Interviewer: The target is the bacterial transposon-encoded protein TnpW: MHEEKVTLKLDRYECGIIFHSLKDKRNQLLETNQDTELVEDVLMKVIEGMEQLPEKERKGRWHREER

The starting antibody Fv, numbered sequentially along each chain, is: VH: EVQLVESGGGLVQPGGSLRLSCAASGFTFSSSLMNWVRQAPGKGLEWVGEIKTRSSDYTTHYAESVKGRFTISRDDSKNSLYLQMNSLKTEDTAVYYCARGRSFQGRRANGGGGGPPWGQGTTVTVSS VL: DIVMTQTPLSLSVTPGQPASISCKSSQSLKPRFGFMFLNWVLQKPGQSPQRLIYEVSKRDSGVPDRFSGSGSGTDFTLKISRVEAEDVGVYYCMQSSKGSTFGQGTKLEIK

A model of the two together, with the target as the first chain:
């Protein structure tokens, strides 16, 4: 059986929603003295993903693809 | 209770090989990024390398001083981390520690000492 | 590679007095979406290392509040408000923003 993974295509705003939700959950776990290891691991994946997003420029990717 | 126990150290000649093990318990090993760190006699701490989780395809990264000679691996079914050391040099003489996680990974609060635990270490001596 | 430089390398303190350790990075440690990956680790005599502070200023569980961390950019500080005998050992700063790199260590002794 191959490892089961899903691939998501998310824009900047969708990544932001996930990031803040995970950050809030992490803070909740810290405040209640619970283990944060799994949430932090997923949070790092989101951070690393957001770091791969292209910087917005005056002629962004949307403009480049316009016909 | 989180525990990390290193083993496999010993005396080896330059050019030789040695395999270190780290037995983990008390946390979800399969979800933790793991590290090897070493400390030469009378010296400070030196990061050796890391191995990521299954979901990150077990990607590894190494310090330049060991790249090409050392290989980190893990067996999540045995909660075990490994360090294969080849082409050993006298400057590889050190106590080797395993350590879990990234810098901001939290801990269960109550009753524990500060931070993610490091193991007790295993001593590698590379000498003619 | 990011080099971490600690000062002083040795510190001798009268019990009950404060102590301060400086750590400077060769490159600015930029926050990664609000997270600054700068830690402080203590190695007590004859023991394995243990983390005291993560994310610059956050104390790990069980770490007394007399320990505090601060800083940003290239300059970071660990302070001990009132040194106790159990605080002796070697203190390391560590960055994990790009790879991982330890400072040289600061040996804290009691006068």

Designer: Every structure and binding verdict here comes from prediction, not measurement.

Interviewer: Heavy-chain Ser55 hydrogen-bonds to target Lys5 and Lys45, and light-chain Arg32 forms a salt bridge with target Glu51. What's the verdict on heavy-chain S55K with light-chain R32L?

Designer: Unfavorable: much weaker predicted binding, so the starting design stays. No reliable pose emerges. Losing the salt bridge could be responsible, as could placing lysine near other lysines.

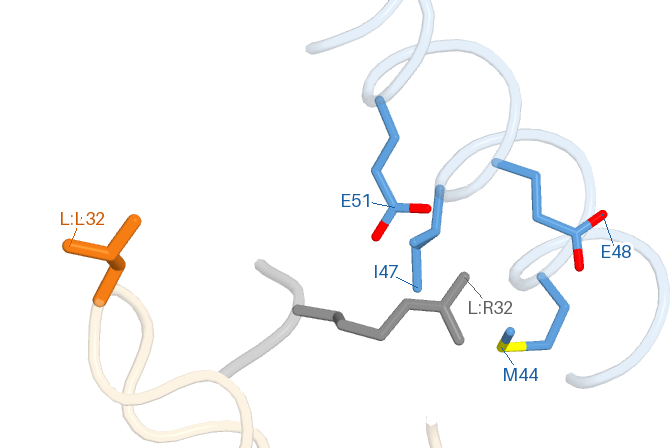
Light-chain R32L overlaid on the earlier pose near target Glu48 and Glu51, with the old side chain gray, the new orange and target residues blue. Here and below, any dashes link polar atoms that lie close in one sampled model; the discussion ignores those that don't recur across predictions.

Interviewer: Heavy-chain Arg108 grazes target Asn33 and Asp35, while light-chain Phe33 rests against target Phe19, Met50 and Glu51. Would heavy-chain R108T with light-chain F33M hurt the grip?

Designer: No, predicted binding improves, and both carry forward. Thr108 remains peripheral, while Met33 trades target Glu51 for Ile47. Flexible methionine may fit that hydrophobic patch better, though either substitution could explain the gain.

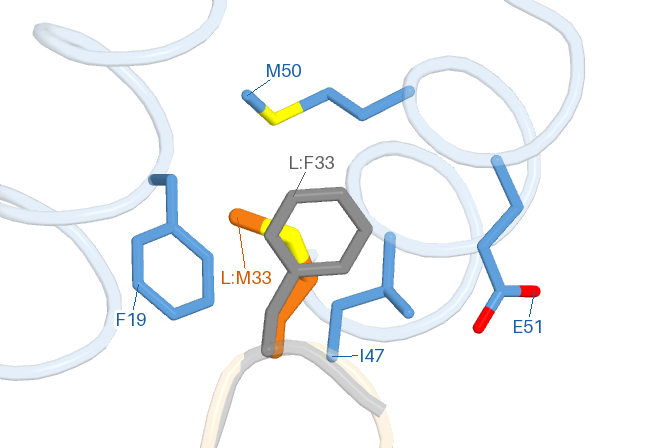
Light-chain F33M beside target Phe19, Ile47, Met50 and Glu51.

Interviewer: Heavy-chain Ser31 contacts target Leu38, and heavy-chain Ser56 brushes target Lys45. Would S31Y/S56F outcompete the best design so far?

Designer: Plausibly not; they look evenly matched in the predictions, so neither substitution is kept. Tyr31 adds contact with target Glu37, and Phe56 covers target Met44, Lys45 and Glu48, without evident benefit.

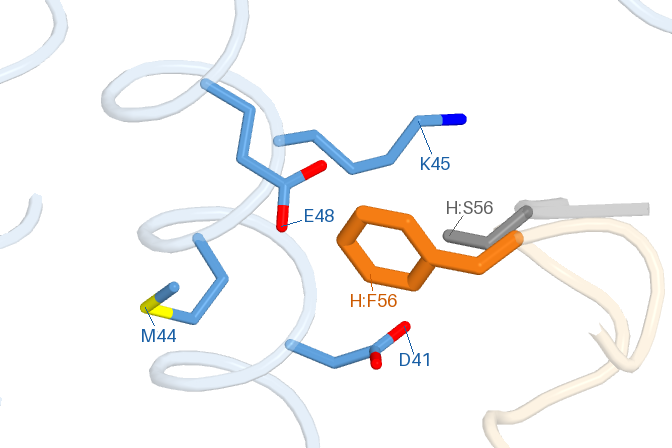
Heavy-chain S56F beside target Met44, Lys45 and Glu48.

Interviewer: Heavy-chain Thr53 just reaches target Asp41. What's the verdict on changing it alongside Ser31, in heavy-chain S31Y/T53S?

Designer: Indifferent: no real predicted change, so the pair is dropped. Tyr31 meets target Leu38, and Ser53 hydrogen-bonds to Asp41, perhaps merely replacing a bond to water.

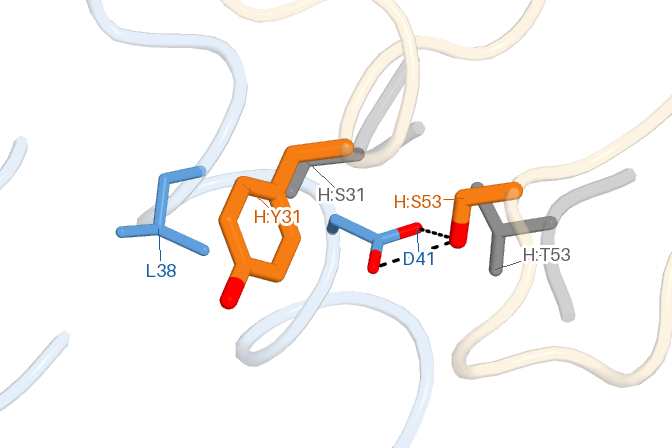
Heavy-chain S31Y/T53S beside target Leu38 and Asp41.

Interviewer: Would heavy-chain T53S/S56F, changing those glancing contacts with target Asp41 and Lys45, hurt the grip?

Designer: No, binding is expected to hold steady, and nothing carries forward. Ser53 bonds to Asp41 again, and Phe56 spreads across the target helix. Extra contacts alone seem insufficient.

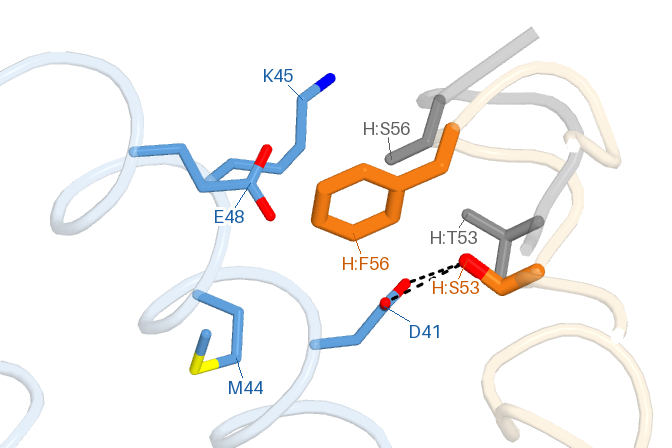
Heavy-chain T53S/S56F beside target Asp41, Met44, Lys45 and Glu48.

Interviewer: Heavy-chain Gln105 skims target Arg26, Glu37 and Glu40. Would heavy-chain S31Y/S56F/Q105A outcompete the best design so far?

Designer: Yes, it is predicted to, and all three are kept. Tyr31 meets target Leu38, Phe56 covers the helix, and the Ala105 backbone hydrogen-bonds to target Glu40. Since S31Y/S56F alone is neutral, Q105A makes the difference in this background, possibly by letting the loop settle closer.

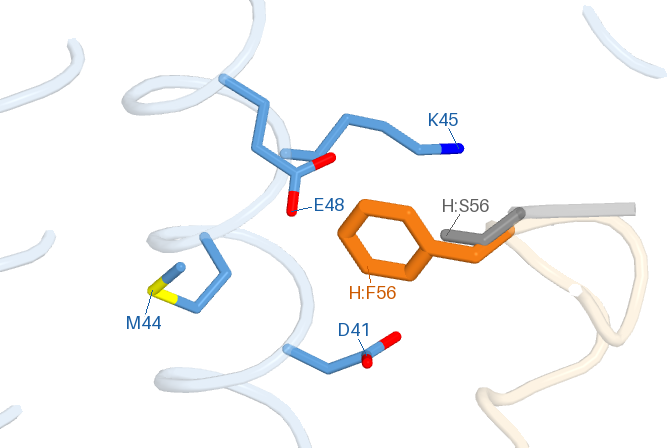
Heavy-chain S56F beside target Asp41, Met44, Lys45 and Glu48.

Interviewer: Light-chain Arg32 now pairs with target Glu48 and Glu51, while heavy-chain Gly101 and Thr108 hardly reach the target. What's the verdict on heavy-chain G101K/T108M with light-chain R32M?

Designer: Unfavorable: far weaker modelled binding. Met32 lies against target Ile47 and Glu51 but cannot form salt bridges, and neither heavy-chain replacement gains a firm contact. The lost charge is a likely contributor.

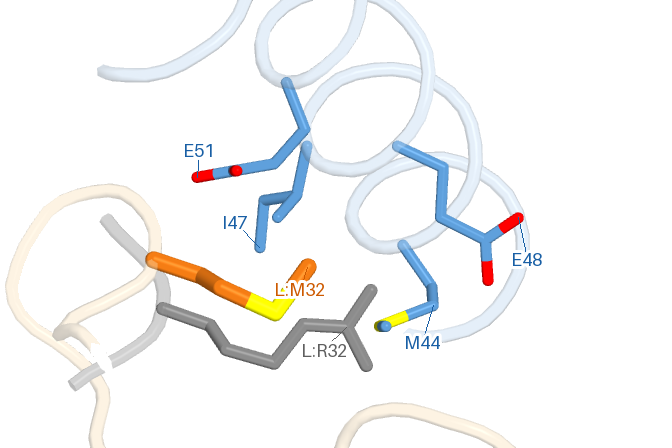
Light-chain R32M beside target Ile47, Glu48 and Glu51.

Interviewer: Heavy-chain Tyr31 contacts target Leu38, and heavy-chain Thr108 skirts target Asn33 through Asp35. Would reverting them with Y31S/T108R hurt?

Designer: Yes, predicted binding weakens. Ser31 still meets Leu38, but Arg108 finds no stable partner, and heavy-chain Arg107 loses its hydrogen bond to target Asn33. Adjacent arginines may unsettle the loop, though the reversions aren't separated.

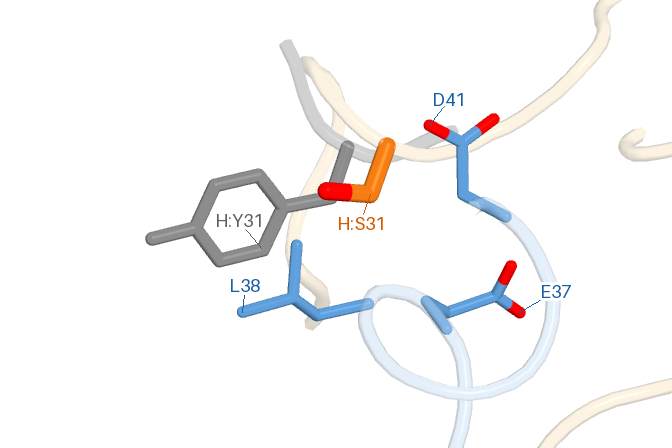
Heavy-chain Y31S beside target Glu37, Leu38 and Asp41.

Interviewer: Heavy-chain Phe56 covers target Asp41, Met44, Lys45 and Glu48. Heavy-chain Arg100 pairs with target Asp35, and heavy-chain Phe104 contacts target Arg26, Glu40 and Met44. Would F56W/R100H/F104H outcompete the best design so far?

Designer: Plausibly not; the prediction is a tie, so the mutant is set aside. Trp56 hydrogen-bonds to Asp41, His100 loses the salt bridge, and His104 retains only Met44. Gains and losses may cancel.

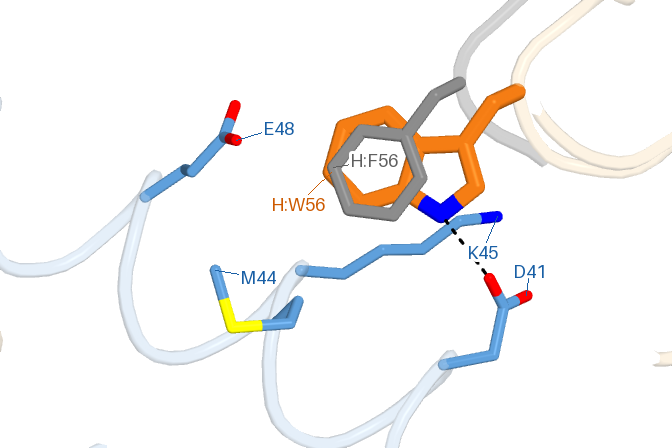
Heavy-chain F56W beside target Asp41, Met44, Lys45 and Glu48.

Interviewer: Heavy-chain Thr53 now hydrogen-bonds to target Asp41, and light-chain Arg32 bridges target Glu48 and Glu51. What's the verdict on heavy-chain T53K with light-chain R32Y?

Designer: Unfavorable: computed binding falls sharply, with no dependable pose to inspect. Tyrosine cannot supply arginine's charge, which may matter, although the lysine could contribute.

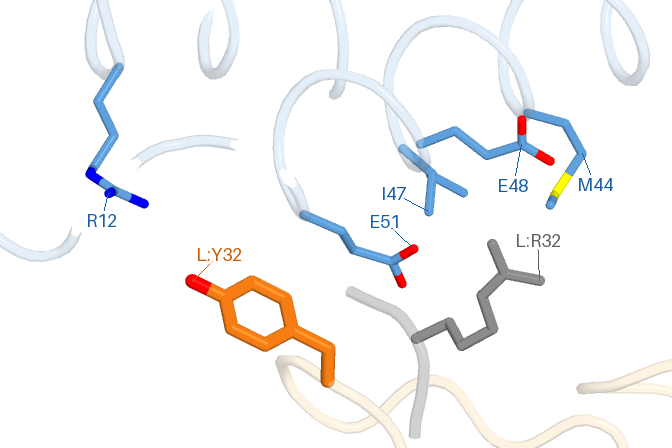
Light-chain R32Y overlaid on the earlier pose near target Glu48 and Glu51.

Interviewer: Heavy-chain Arg54, Arg100 and Ala105 engage target Glu3, Asp35 and Glu40, respectively. Would R54N/R100K/A105D loosen the grip?

Designer: Yes, it is expected to. Asn54 trades the Glu3 salt bridge for a backbone bond to target Lys5, and Lys100 pairs with target Glu37. Asp105 loses the bond to Glu40, possibly through charge repulsion.

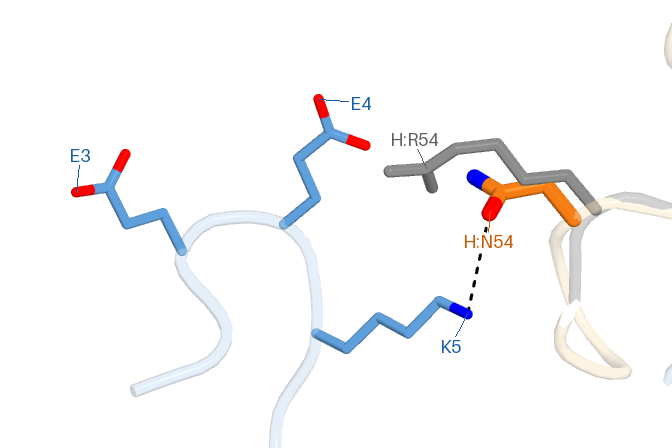
Heavy-chain R54N beside target Glu3, Glu4 and Lys5.

Interviewer: Heavy-chain Ser55 and Phe56 both contact target Asp41 and Lys45, and light-chain Ser61 grazes target Asn33. Would heavy-chain S55D/F56R with light-chain S61L outcompete the best design so far?

Designer: No, it is predicted to lose. Arg56 forms salt bridges with target Asp41 and Glu48, and Leu61 rests on Asn33. However, Asp55 puts negative charge beside Asp41, which, with the lost aromatic packing, may outweigh those gains.

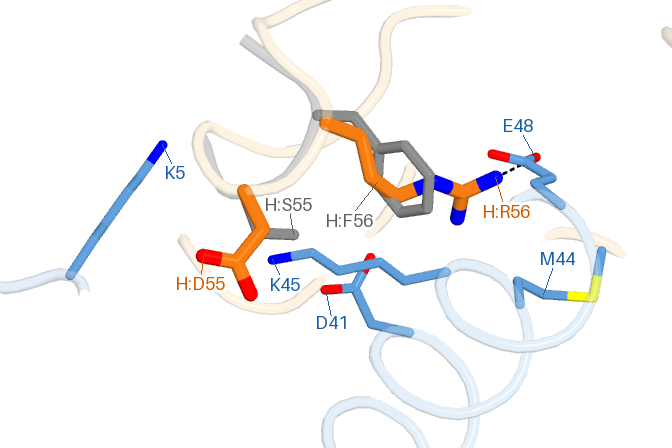
Heavy-chain S55D/F56R beside target Asp41, Lys45 and Glu48.

Interviewer: Heavy-chain Tyr31 touches target Leu38, and light-chain Met33 nestles among target Phe19, Ile47 and Met50. What's the verdict on heavy-chain Y31S with light-chain M33A?

Designer: Unfavorable: much weaker predicted binding, and the pose is uncertain. Alanine is probably too small for that hydrophobic patch. The earlier mutant containing Y31S suffers less, which points toward M33A without isolating it.

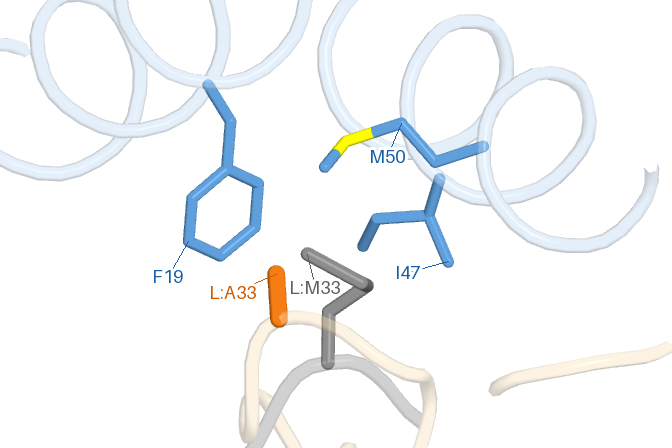
Light-chain M33A beside target Phe19, Ile47 and Met50.

Interviewer: Heavy-chain Lys52 pairs with target Glu48, and heavy-chain Arg102 leans on target Met44. Would K52R/R102F hurt the grip?

Designer: No, predicted binding improves greatly, making this the best design so far. Arg52 keeps the salt bridge, Phe102 has no lasting target contact, and heavy-chain Tyr31 gains target Glu37. These contacts don't explain so large a gain. Arginine's broader charged group or a reshaped loop might contribute.

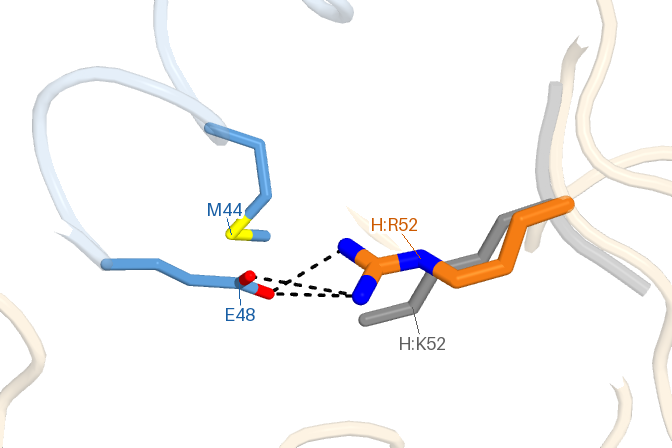
Heavy-chain K52R beside target Met44 and Glu48.

Interviewer: Heavy-chain Arg54 touches target Glu3, while heavy-chain Phe56 and light-chain Phe37 share target Met44. Would heavy-chain R54K/F56D with light-chain F37W outcompete that design?

Designer: No, it loses in the predictions. Trp37 adds target Ile47, but Lys54 makes only faint contacts, and Asp56 sits near target Glu48. Heavy-chain Thr53 also releases target Asp41. Exchanging an aromatic ring for a repelling charge probably contributes.

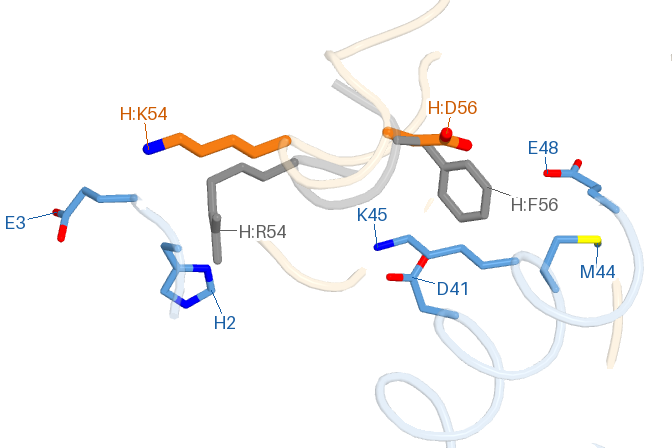
Heavy-chain R54K/F56D beside target Glu3, Asp41, Met44 and Glu48.

Interviewer: The heavy-chain Gly106 backbone bonds to target Glu40, and light-chain Phe37 contacts target Met44. What's the verdict on heavy-chain G106K with light-chain F37L?

Designer: Indifferent: modelled binding is about the same, so neither is kept. Lys106 preserves the backbone bond and adds target Glu37, while Leu37 scarcely reaches Met44. The effects may offset each other.

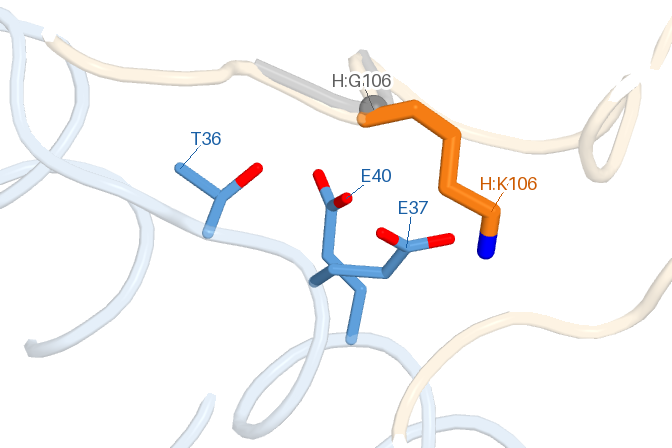
Heavy-chain G106K beside target Thr36, Glu37 and Glu40.

Interviewer: Heavy-chain Thr53 bonds to target Asp41, and heavy-chain Arg100 now pairs with target Glu37. Would T53K/R100S hurt?

Designer: Yes, expected binding weakens. Lys53 gains a salt bridge to Asp41, but Ser100 loses touch with the target. The new pairing apparently cannot replace the original interactions.

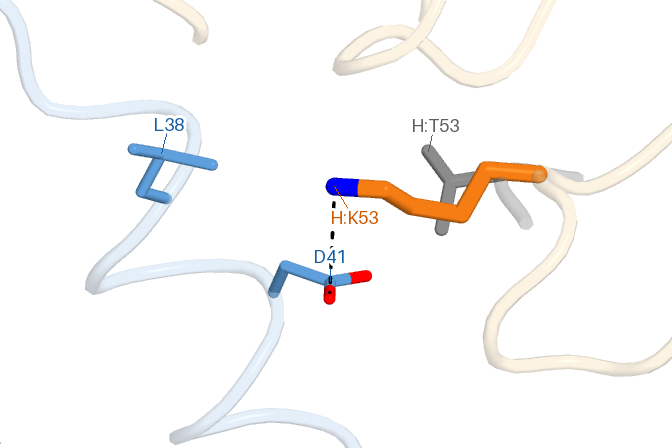
Heavy-chain T53K beside target Leu38 and Asp41.

Interviewer: Which design comes out best overall?

Designer: The one with heavy-chain S31Y/K52R/S56F/R102F/Q105A/R108T and light-chain F33M, predicted to bind far better than the start: VH: EVQLVESGGGLVQPGGSLRLSCAASGFTFSYSLMNWVRQAPGKGLEWVGEIRTRSFDYTTHYAESVKGRFTISRDDSKNSLYLQMNSLKTEDTAVYYCARGFSFAGRTANGGGGGPPWGQGTTVTVSS VL: DIVMTQTPLSLSVTPGQPASISCKSSQSLKPRMGFMFLNWVLQKPGQSPQRLIYEVSKRDSGVPDRFSGSGSGTDFTLKISRVEAEDVGVYYCMQSSKGSTFGQGTKLEIK

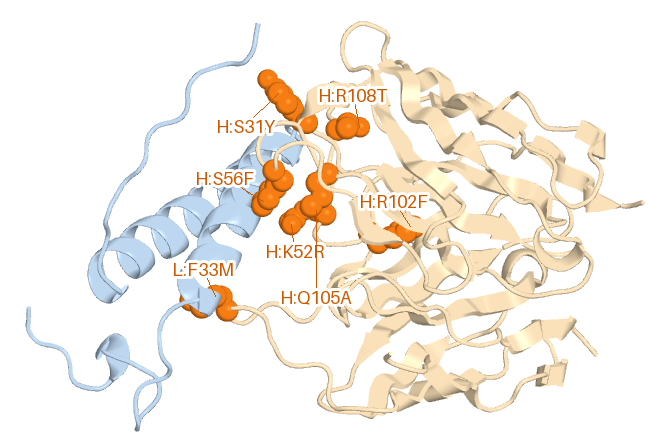
The final complex, with the target pale blue, the binder pale orange and side chains differing from the start as orange spheres.

Interviewer: What does this target want from a binder?

Designer: The predictions favor positive charges facing its glutamates: light-chain Arg32 at Glu48 and Glu51, heavy-chain Arg52 at Glu48, and heavy-chain Arg100 at Glu37. They also favor sizeable hydrophobic side chains, with light-chain Met33 and Phe35 covering target Phe19 and Ile47, and heavy-chain Phe56 and Phe104 around target Met44, where some variation is tolerated.

Small residues seem to suit the close approaches: heavy-chain Thr53 and Ser55 hydrogen-bond to target Asp41, and heavy-chain Ala105 offers its backbone to target Glu40. Nearby, heavy-chain Arg107 holds the target loop at Asn33 and Thr36.

The predictions argue against removing the charge at light-chain 32, shrinking light-chain 33 to alanine, or placing aspartate at heavy-chain 55, 56 or 105, though each warning is inferred from mutants with several substitutions.